# Mutating a minibinder against a VOC family protein

The target is a VOC family protein from a Chloroflexota bacterium.

Target sequence: MAEHGQMGHVEIPADDPERAKRFYGELFGWKFQAPEGYEGYHMFRAGPGEVGGAIGRRGEMARQTMVQYVSVDSIDDVAARVSGLGGEVIVPRTEVPGQGWYGVVRDSEGGEIGLWETTDQAQA

Starting binder sequence: SQEEIEREVFETGVKQYKLFKEYGLLGIPSWNVFELYAKRKGVDEETAKELMRKVVAQVRKEQ

Structure prediction before any mutation:
């Protein structure tokens, strides 16, 4: 179970996913796998035991910029503090059917960070 | 038939969910992919949510 503040996966936006796969594959040796039934999301692991990510089409499967996800105990608690720390809630706590909740905030520096809140029982 | 379509979508969803779990990418990406796939098959959003909950329950039972 991930702890509050633990870094999760990264989402990398691309206008041309095939071009992006070549870039990252050639430079870093990443290998990509797409899920059955959808060719626009390309998953990777960045090394043995390392947290990975995915390349997704910008504005469809990914946001406008690269987004790192961070696990939290409570998105509501984090969201309540964000504006006082110079940030902004962009996507409020939103259910992910059967799995938990996500949100997106803008940090004090203008970047976007994803938030992931899960429970052992997951929403069923 | 609608039942055949929903069965196909559920079965594909199980395969998708297991792959996302293997890669450590469960969460919004796995739902977004499933929702888009289901929509392409003509399954509405509320039915897709129901199917995703069943997918998650199925995989957890197998653990």
């Amino acid at each position: 179970m991930a702890e509050h503040g633990q870094m999760g996966h990264v989402e990398i936006p691309a206008d041309d996913p095939e071009r992006a796969k070549r870039f990252y594959g050639e430079l870093f040796g990443w290998k990509f796998q797409a899920p059955e039934g959808y060719e626009g999301y390309h998953m990777f692991r960045a090394g043995p035991g390392e947290v990975g990510g995915a390349i997704g089409r910008r504005g469809e499967m990914a946001r406008q910029t690269m987004v790192q996800y961070v696990s939290v105990d409570s998105i509501d608690d984090v969201a309540a503090r964000v504006s006082g720390l110079g940030g902004e809630v962009i996507v409020p706590r939103t259910e992910v059917p059967g799995q938990g909740w996500y949100g997106v905030v803008r940090d004090s520096e203008g970047g976007e960070i994803g938030l992931w809140e899960t429970t052992d029982q997951a929403q069923a | 038939s609608q039942e055949e379509i929903e069965r196909e979508v559920f079965e594909t969803g199980v395969k998708q969910y297991k792959l996302f779990k293997e890669y450590g990418l469960l969460g919004i990406p796995s739902w977004n992919v499933f929702e888009l796939y289901a929509k392409r098959k003509g399954v509405d959003e509320e039915t897709a949510k129901e199917l995703m909950r069943k997918v998650v329950a199925q995989v957890r039972k197998e653990q």

Every structure and binding outcome here is predicted by computation, not measured.

## 1. Pro29Tyr/Met52Val

Predicted affinity for Pro29Tyr/Met52Val is essentially unaltered. In helix 2, Tyr29 keeps the proline's contact with target Tyr41 but exchanges target His9 for Glu11, Met61 and Ala62. In helix 3, Val52 meets target Pro97 as methionine did. Packing lost elsewhere may offset the larger ring's gains. The starting binder remains the parent sequence.

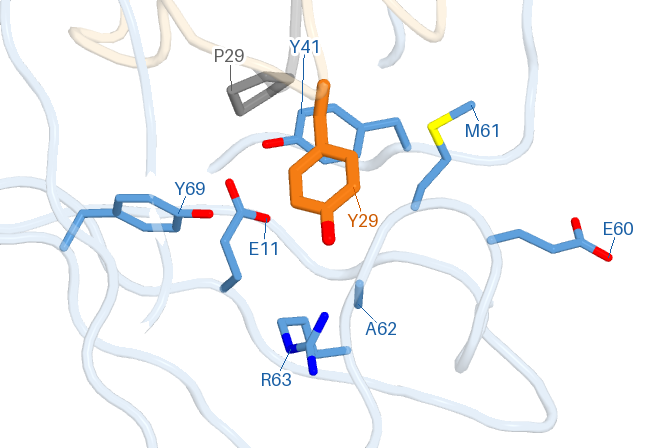
Pro29Tyr near target Glu11, Tyr41 and Met61, with the old side chain gray, the new one orange and target residues blue. In every panel, a dashed line is a polar contact in that particular model; the discussion ignores those that don't recur across predictions.

## 2. Leu36Ile/Lys49Leu/Arg60Ala

Leu36Ile/Lys49Leu/Arg60Ala leaves the binder's modelled hold looser than that of the parent sequence. Binder positions 36 and 49 still lie against target Tyr38 and Pro97, respectively, but Ala60 in helix 3 cannot make arginine's hydrogen bond to the target Gln121 backbone. That loss may contribute, though no mutation is isolated. None is kept.

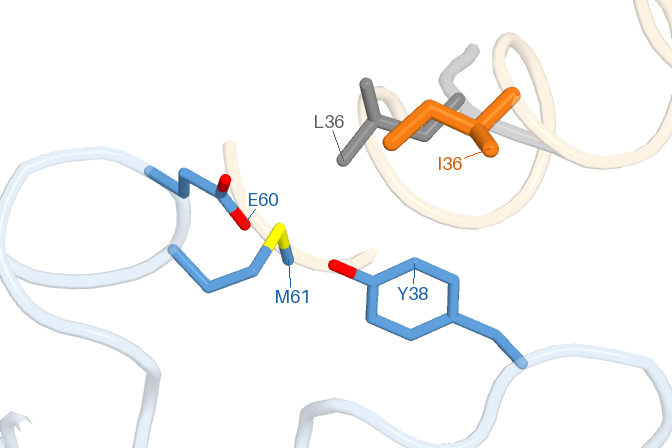
Leu36Ile beside target Tyr38, Glu60 and Met61.

## 3. Leu25Val/Gly27Leu/Met52Leu

The short version for Leu25Val/Gly27Leu/Met52Leu: much worse predicted binding. In the loop after helix 1, Gly27's backbone hydrogen bond to target Gln99 gives way to leucine packing against target Trp116, and binder Leu26 takes over the bond. Val25 and Leu52 retain their predecessors' partners, so a loop distorted at position 27 is a plausible cause. The parent sequence stands.

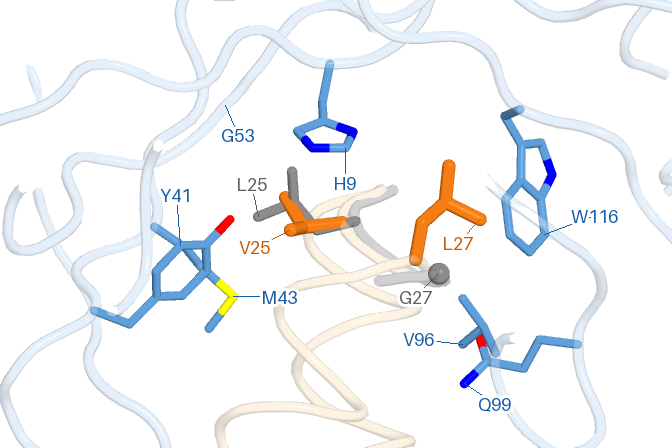
Leu25Val and Gly27Leu with target His9, Met43, Gln99 and Trp116.

## 4. Gln16Glu/Phe20Gly/Arg53Leu

For Gln16Glu/Phe20Gly/Arg53Leu, the computed binding outlook is strongly negative. The variant cannot be placed reliably on the target and is dropped. In the parent sequence, Gln16 bonds to the target Glu36 backbone, Phe20 covers target Pro35, Tyr41 and Met43, and Arg53 pairs with target Glu95. Glycine removes a large hydrophobic ring and may destabilize helix 1, while leucine cannot form a salt bridge.

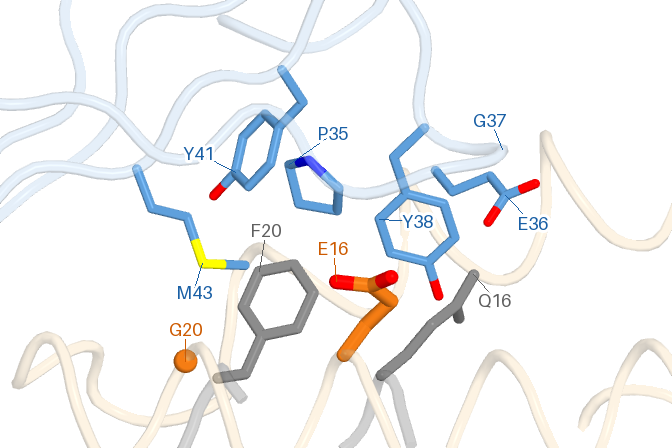
Gln16Glu and Phe20Gly with target Pro35, Glu36, Tyr41 and Met43.

## 5. Leu19Pro/Leu25Lys

With Leu19Pro/Leu25Lys in place, binding is predicted to weaken. Pro19 loses target Pro35 and Met43, and helix 1 releases target Glu36, consistent with proline disturbing a helix. Lys25 leaves target His9, Met43 and Gly53 and only grazes Glu50, suggesting that a charge suits leucine's site poorly. Both mutations are discarded.

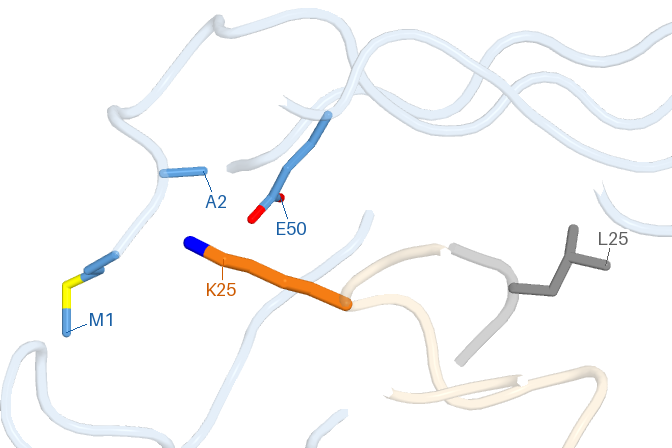
Leu25Lys, with the old binder laid onto the new pose, near target Met1, Ala2 and Glu50.

## 6. Lys15Pro/Lys49Ile

Expected affinity for Lys15Pro/Lys49Ile is compromised. Ile49 still rests on target Pro97, whereas Pro15 gives up a salt bridge to target Glu36 and finds no stable partner. The lost charge pair and a proline within helix 1 are the likelier costs. The parent sequence is unchanged.

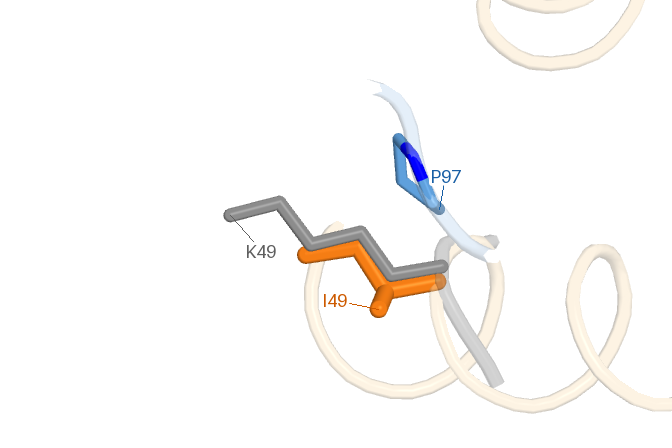
Lys49Ile beside target Pro97.

## 7. Tyr17Lys/Ile28Leu/Leu36His

Tyr17Lys/Ile28Leu/Leu36His tightens the predicted hold on the target. Lys17 in helix 1 hydrogen-bonds to target Gln99, where tyrosine only packed. In helix 2, Leu28 keeps target Tyr69, Val96 and Tyr102, while position 36 moves from target Tyr38 to Met61. Binder Leu26 also gains a backbone hydrogen bond to target His9 and packing against His9 and Trp116, so better loop seating may contribute. All three mutations enter the parent sequence.

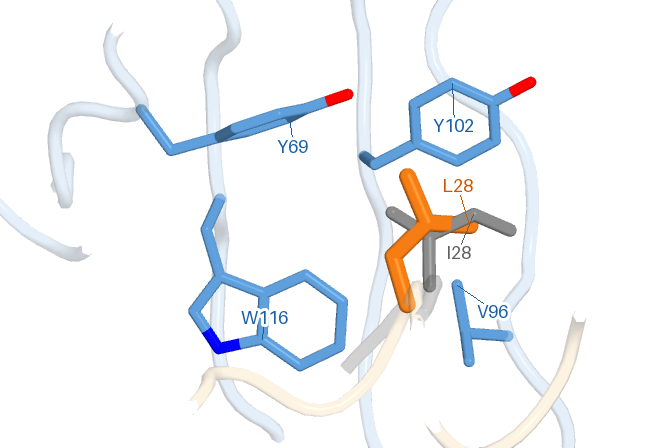
Ile28Leu among target Tyr69, Val96, Tyr102 and Trp116.

## 8. Leu28Pro/His36Lys

In brief, Leu28Pro/His36Lys brings no clear change in predicted binding. Pro28 trades target Val96 for Trp116, and Lys36 reaches target Tyr38 and Glu60 as well as Met61. Position 28 begins helix 2, where proline's missing amide hydrogen probably matters little. Neither mutation is retained.

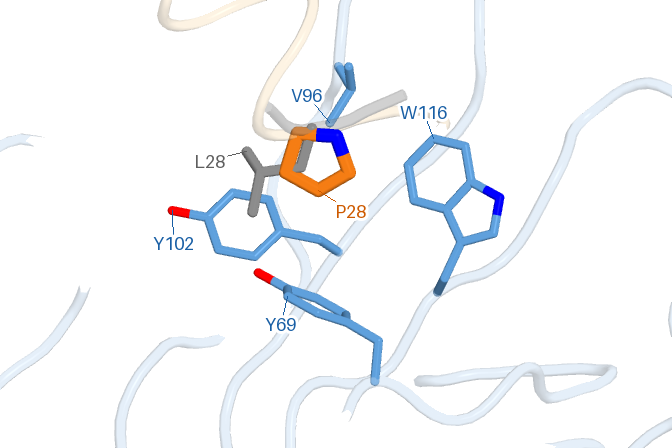
Leu28Pro with target Tyr69, Val96, Tyr102 and Trp116.

## 9. Tyr23Ser/Leu28Ile

The modelled binding outlook for Tyr23Ser/Leu28Ile is neutral. Late in helix 1, Tyr23 spans target Gln33, Met43, Phe44 and Arg45, whereas serine reaches only Met43. Ile28 exchanges target Val96 for Trp116. The contacts do not explain why losing the ring costs so little. The parent sequence stays.

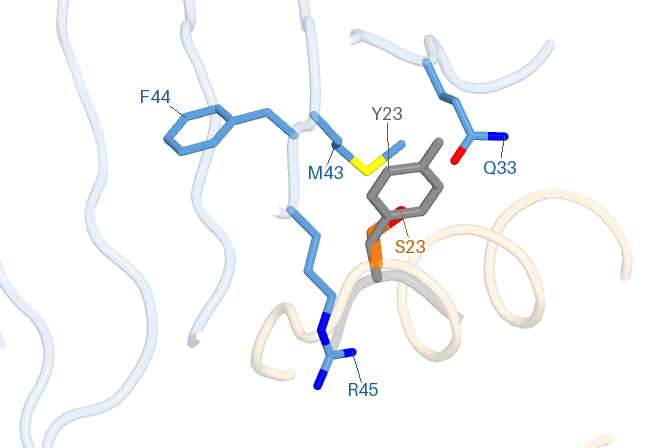
Tyr23Ser with target Gln33, Met43, Phe44 and Arg45.

## 10. Gly27Asn/Tyr37Arg/Arg53Tyr

With Gly27Asn/Tyr37Arg/Arg53Tyr, computed binding is far weaker than for the parent sequence. No dependable bound arrangement emerges. Previously, Gly27 bonded to target Gln99, Tyr37 lay against target Gly37, and Arg53 paired with target Glu95. Disrupting any of these could matter, and the variant is set aside.

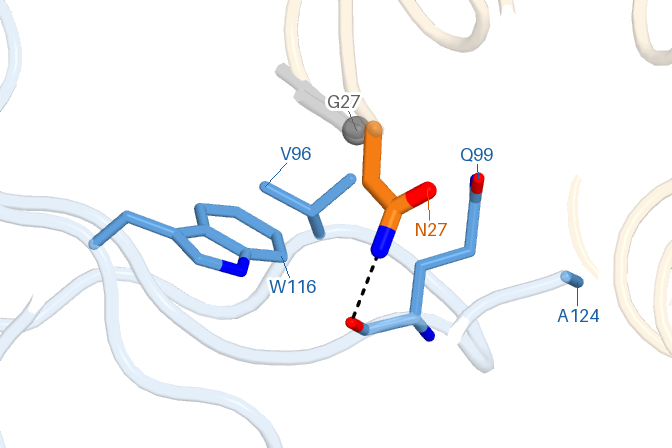
Gly27Asn with target Val96, Gln99 and Trp116.

## 11. Gly27Tyr/Arg60Gln

Predicted affinity for Gly27Tyr/Arg60Gln is severely compromised. Tyr27 leans on target Gln99 and Trp116 but loses glycine's backbone hydrogen bond. Gln60 forfeits only glancing contacts, mostly with the target's tail. This points toward position 27, where the loop may need glycine's small size or backbone freedom. Neither mutation carries forward.

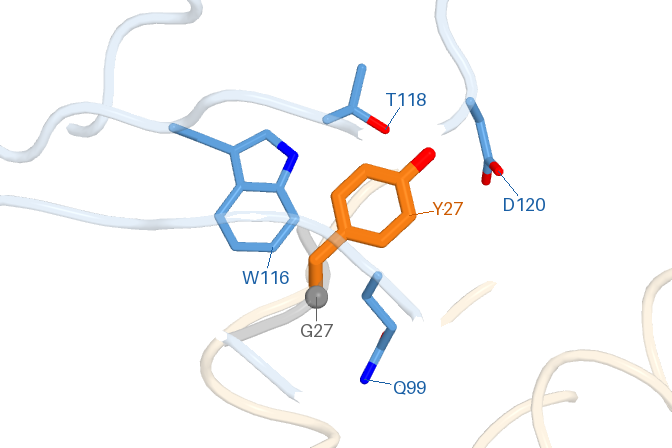
Gly27Tyr beside target Gln99 and Trp116.

## 12. Lys17Tyr/Leu25Tyr

Lys17Tyr/Leu25Tyr leaves the modelled hold tighter. Tyr25 preserves leucine's packing against target His9, Tyr41, Met43 and Gly53 and adds hydrogen bonds to the target backbone at Phe44 and Gly53. Binder Glu22 gains a salt bridge with target Arg45, while position 17 reverts from bonding with target Gln99 to packing against it. A ring with a polar tip at position 25 is the likely benefit, although it is not tested alone. This variant becomes the parent sequence.

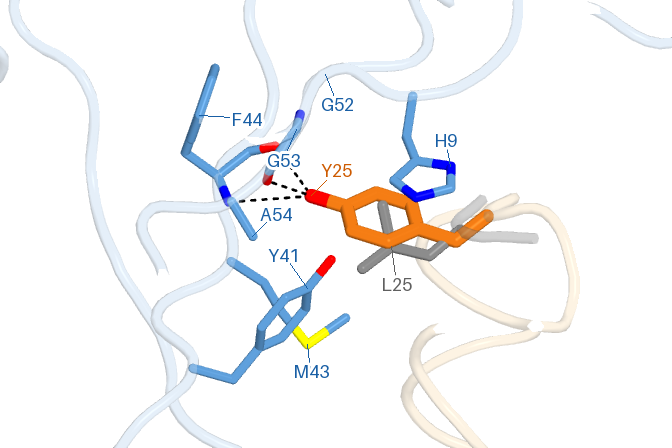
Leu25Tyr among target His9, Tyr41, Met43, Phe44 and Gly53.

## 13. His36Ile/Arg60Gln

The short version for His36Ile/Arg60Gln: worse expected binding. Ile36 keeps histidine's partners, target Tyr38 and Glu60, and Gln60 replaces a faint contact with target Asp120 by a hydrogen bond to the Gln121 backbone. These contacts do not explain the decline, though binder Leu26 loses target Gly8 and Tyr69, and binder Val56 loses target Gly98. The variant is dropped.

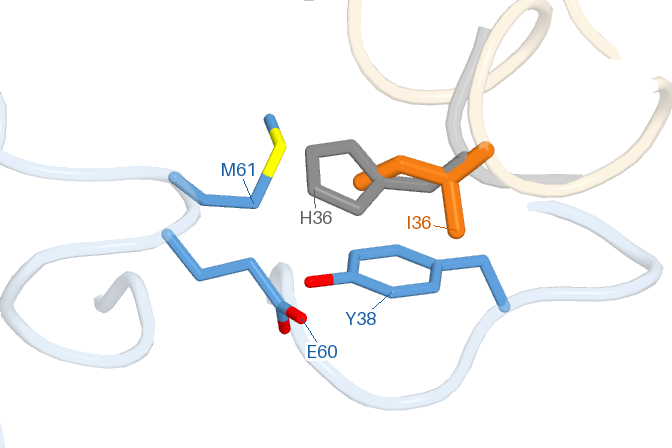
His36Ile beside target Tyr38, Glu60 and Met61.

## 14. Tyr23Trp/Gly27Phe/Ser30His

Tyr23Trp/Gly27Phe/Ser30His has a sharply negative predicted binding outlook. Trp23 and His30 replace hydrogen bonds to target Gln33 and Gln99, respectively, with packing alone. Phe27 presses against target Tyr69 and Trp116 where glycine made only light contacts, and binder Glu22 loses target Arg45. Loop crowding and lost polar contacts probably combine. The parent sequence is retained.

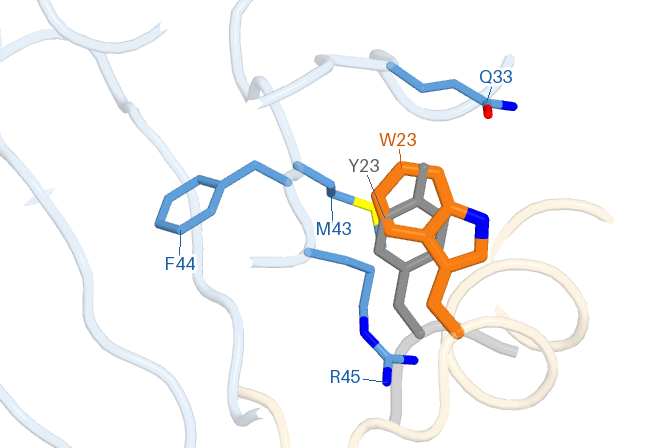
Tyr23Trp with target Gln33, Met43, Phe44 and Arg45.

## 15. Leu26Thr/His36Ile

With Leu26Thr/His36Ile in place, modelled binding roughly matches that of the parent sequence. In the loop, Thr26 exchanges packing against target Gly8, Tyr69 and Trp116 for a hydrogen bond to Gln99. Binder Tyr25 and Gly27 gain hydrogen bonds to target Tyr41 and Gln99, respectively, and Ile36 keeps the same neighbors. Lost packing or a cost from isoleucine may cancel the polar gains. Neither mutation is adopted from this variant.

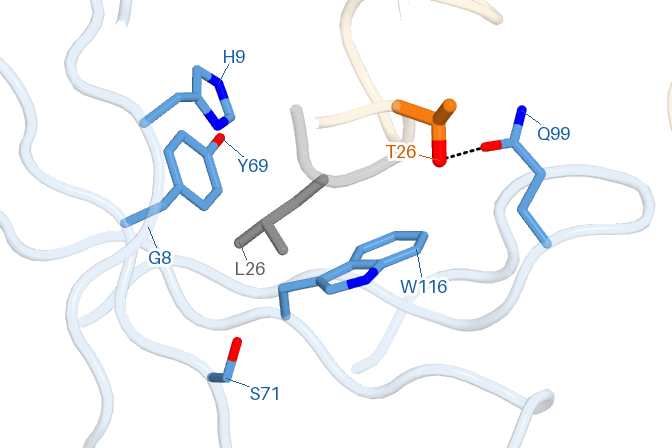
Leu26Thr with target Gly8, Tyr69, Gln99 and Trp116.

## 16. Leu26Thr/Asn32Gln/Arg60Gln

Computed affinity for Leu26Thr/Asn32Gln/Arg60Gln is improved. Thr26 again trades packing for a hydrogen bond to target Gln99, with the same added bonds from binder Tyr25 and Gly27. Gln32 in helix 2 meets target Met61 as asparagine did, and Gln60 merely brushes the target's tail. The loop's hydrogen bonds may help, but they also appear in the neutral variant 15, so no single mutation earns the credit. All three are kept.

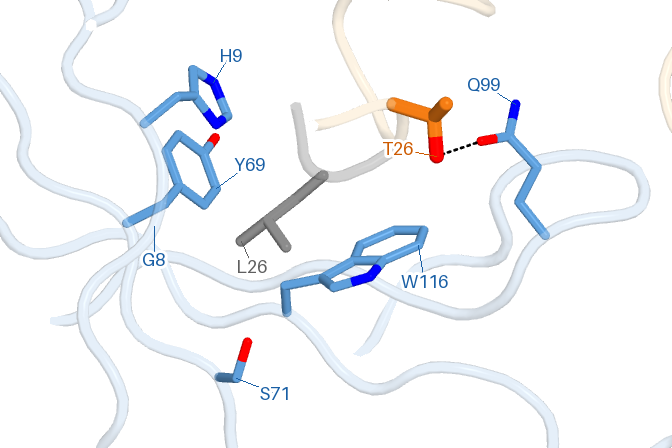
Leu26Thr near target His9, Tyr69, Gln99 and Trp116.

## The resulting binder and what the target favors

Variant 16 is the best overall, with far better predicted binding than the start. It carries Leu25Tyr/Leu26Thr/Ile28Leu/Asn32Gln/Leu36His/Arg60Gln.

Final sequence: SQEEIEREVFETGVKQYKLFKEYGYTGLPSWQVFEHYAKRKGVDEETAKELMRKVVAQVQKEQ

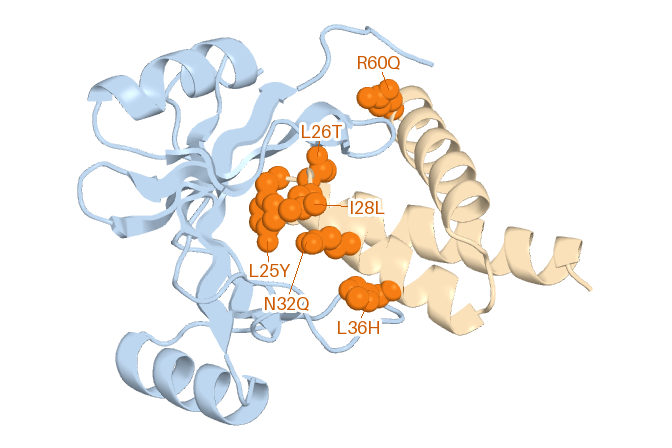
The final complex, with the target pale blue, the binder pale orange and side chains that differ from the start as orange spheres.

The predictions favor an intact helix 1, with hydrophobic Leu19 and Phe20 over target Pro35 and Met43, flanked by Lys15 and Glu22 pairing with target Glu36 and Arg45. In the binder's loop, they favor tyrosine at 25, which both packs and hydrogen-bonds, and glycine at 27, which joins the small polar Thr26 and Ser30 in bonding to target Gln99. Further along, binder Leu28, Trp31 and Met52 supply nonpolar surface around target Val96 and Pro97. Binder position 28 appears to accept leucine, isoleucine or proline, and position 23 can tolerate a smaller residue.

The predictions disfavor proline within helix 1, lysine at 25, removal of the Phe20 ring and, most consistently, any side chain at 27. Each was tried only alongside other mutations, but every variant that replaces binder Gly27 is predicted to bind far worse.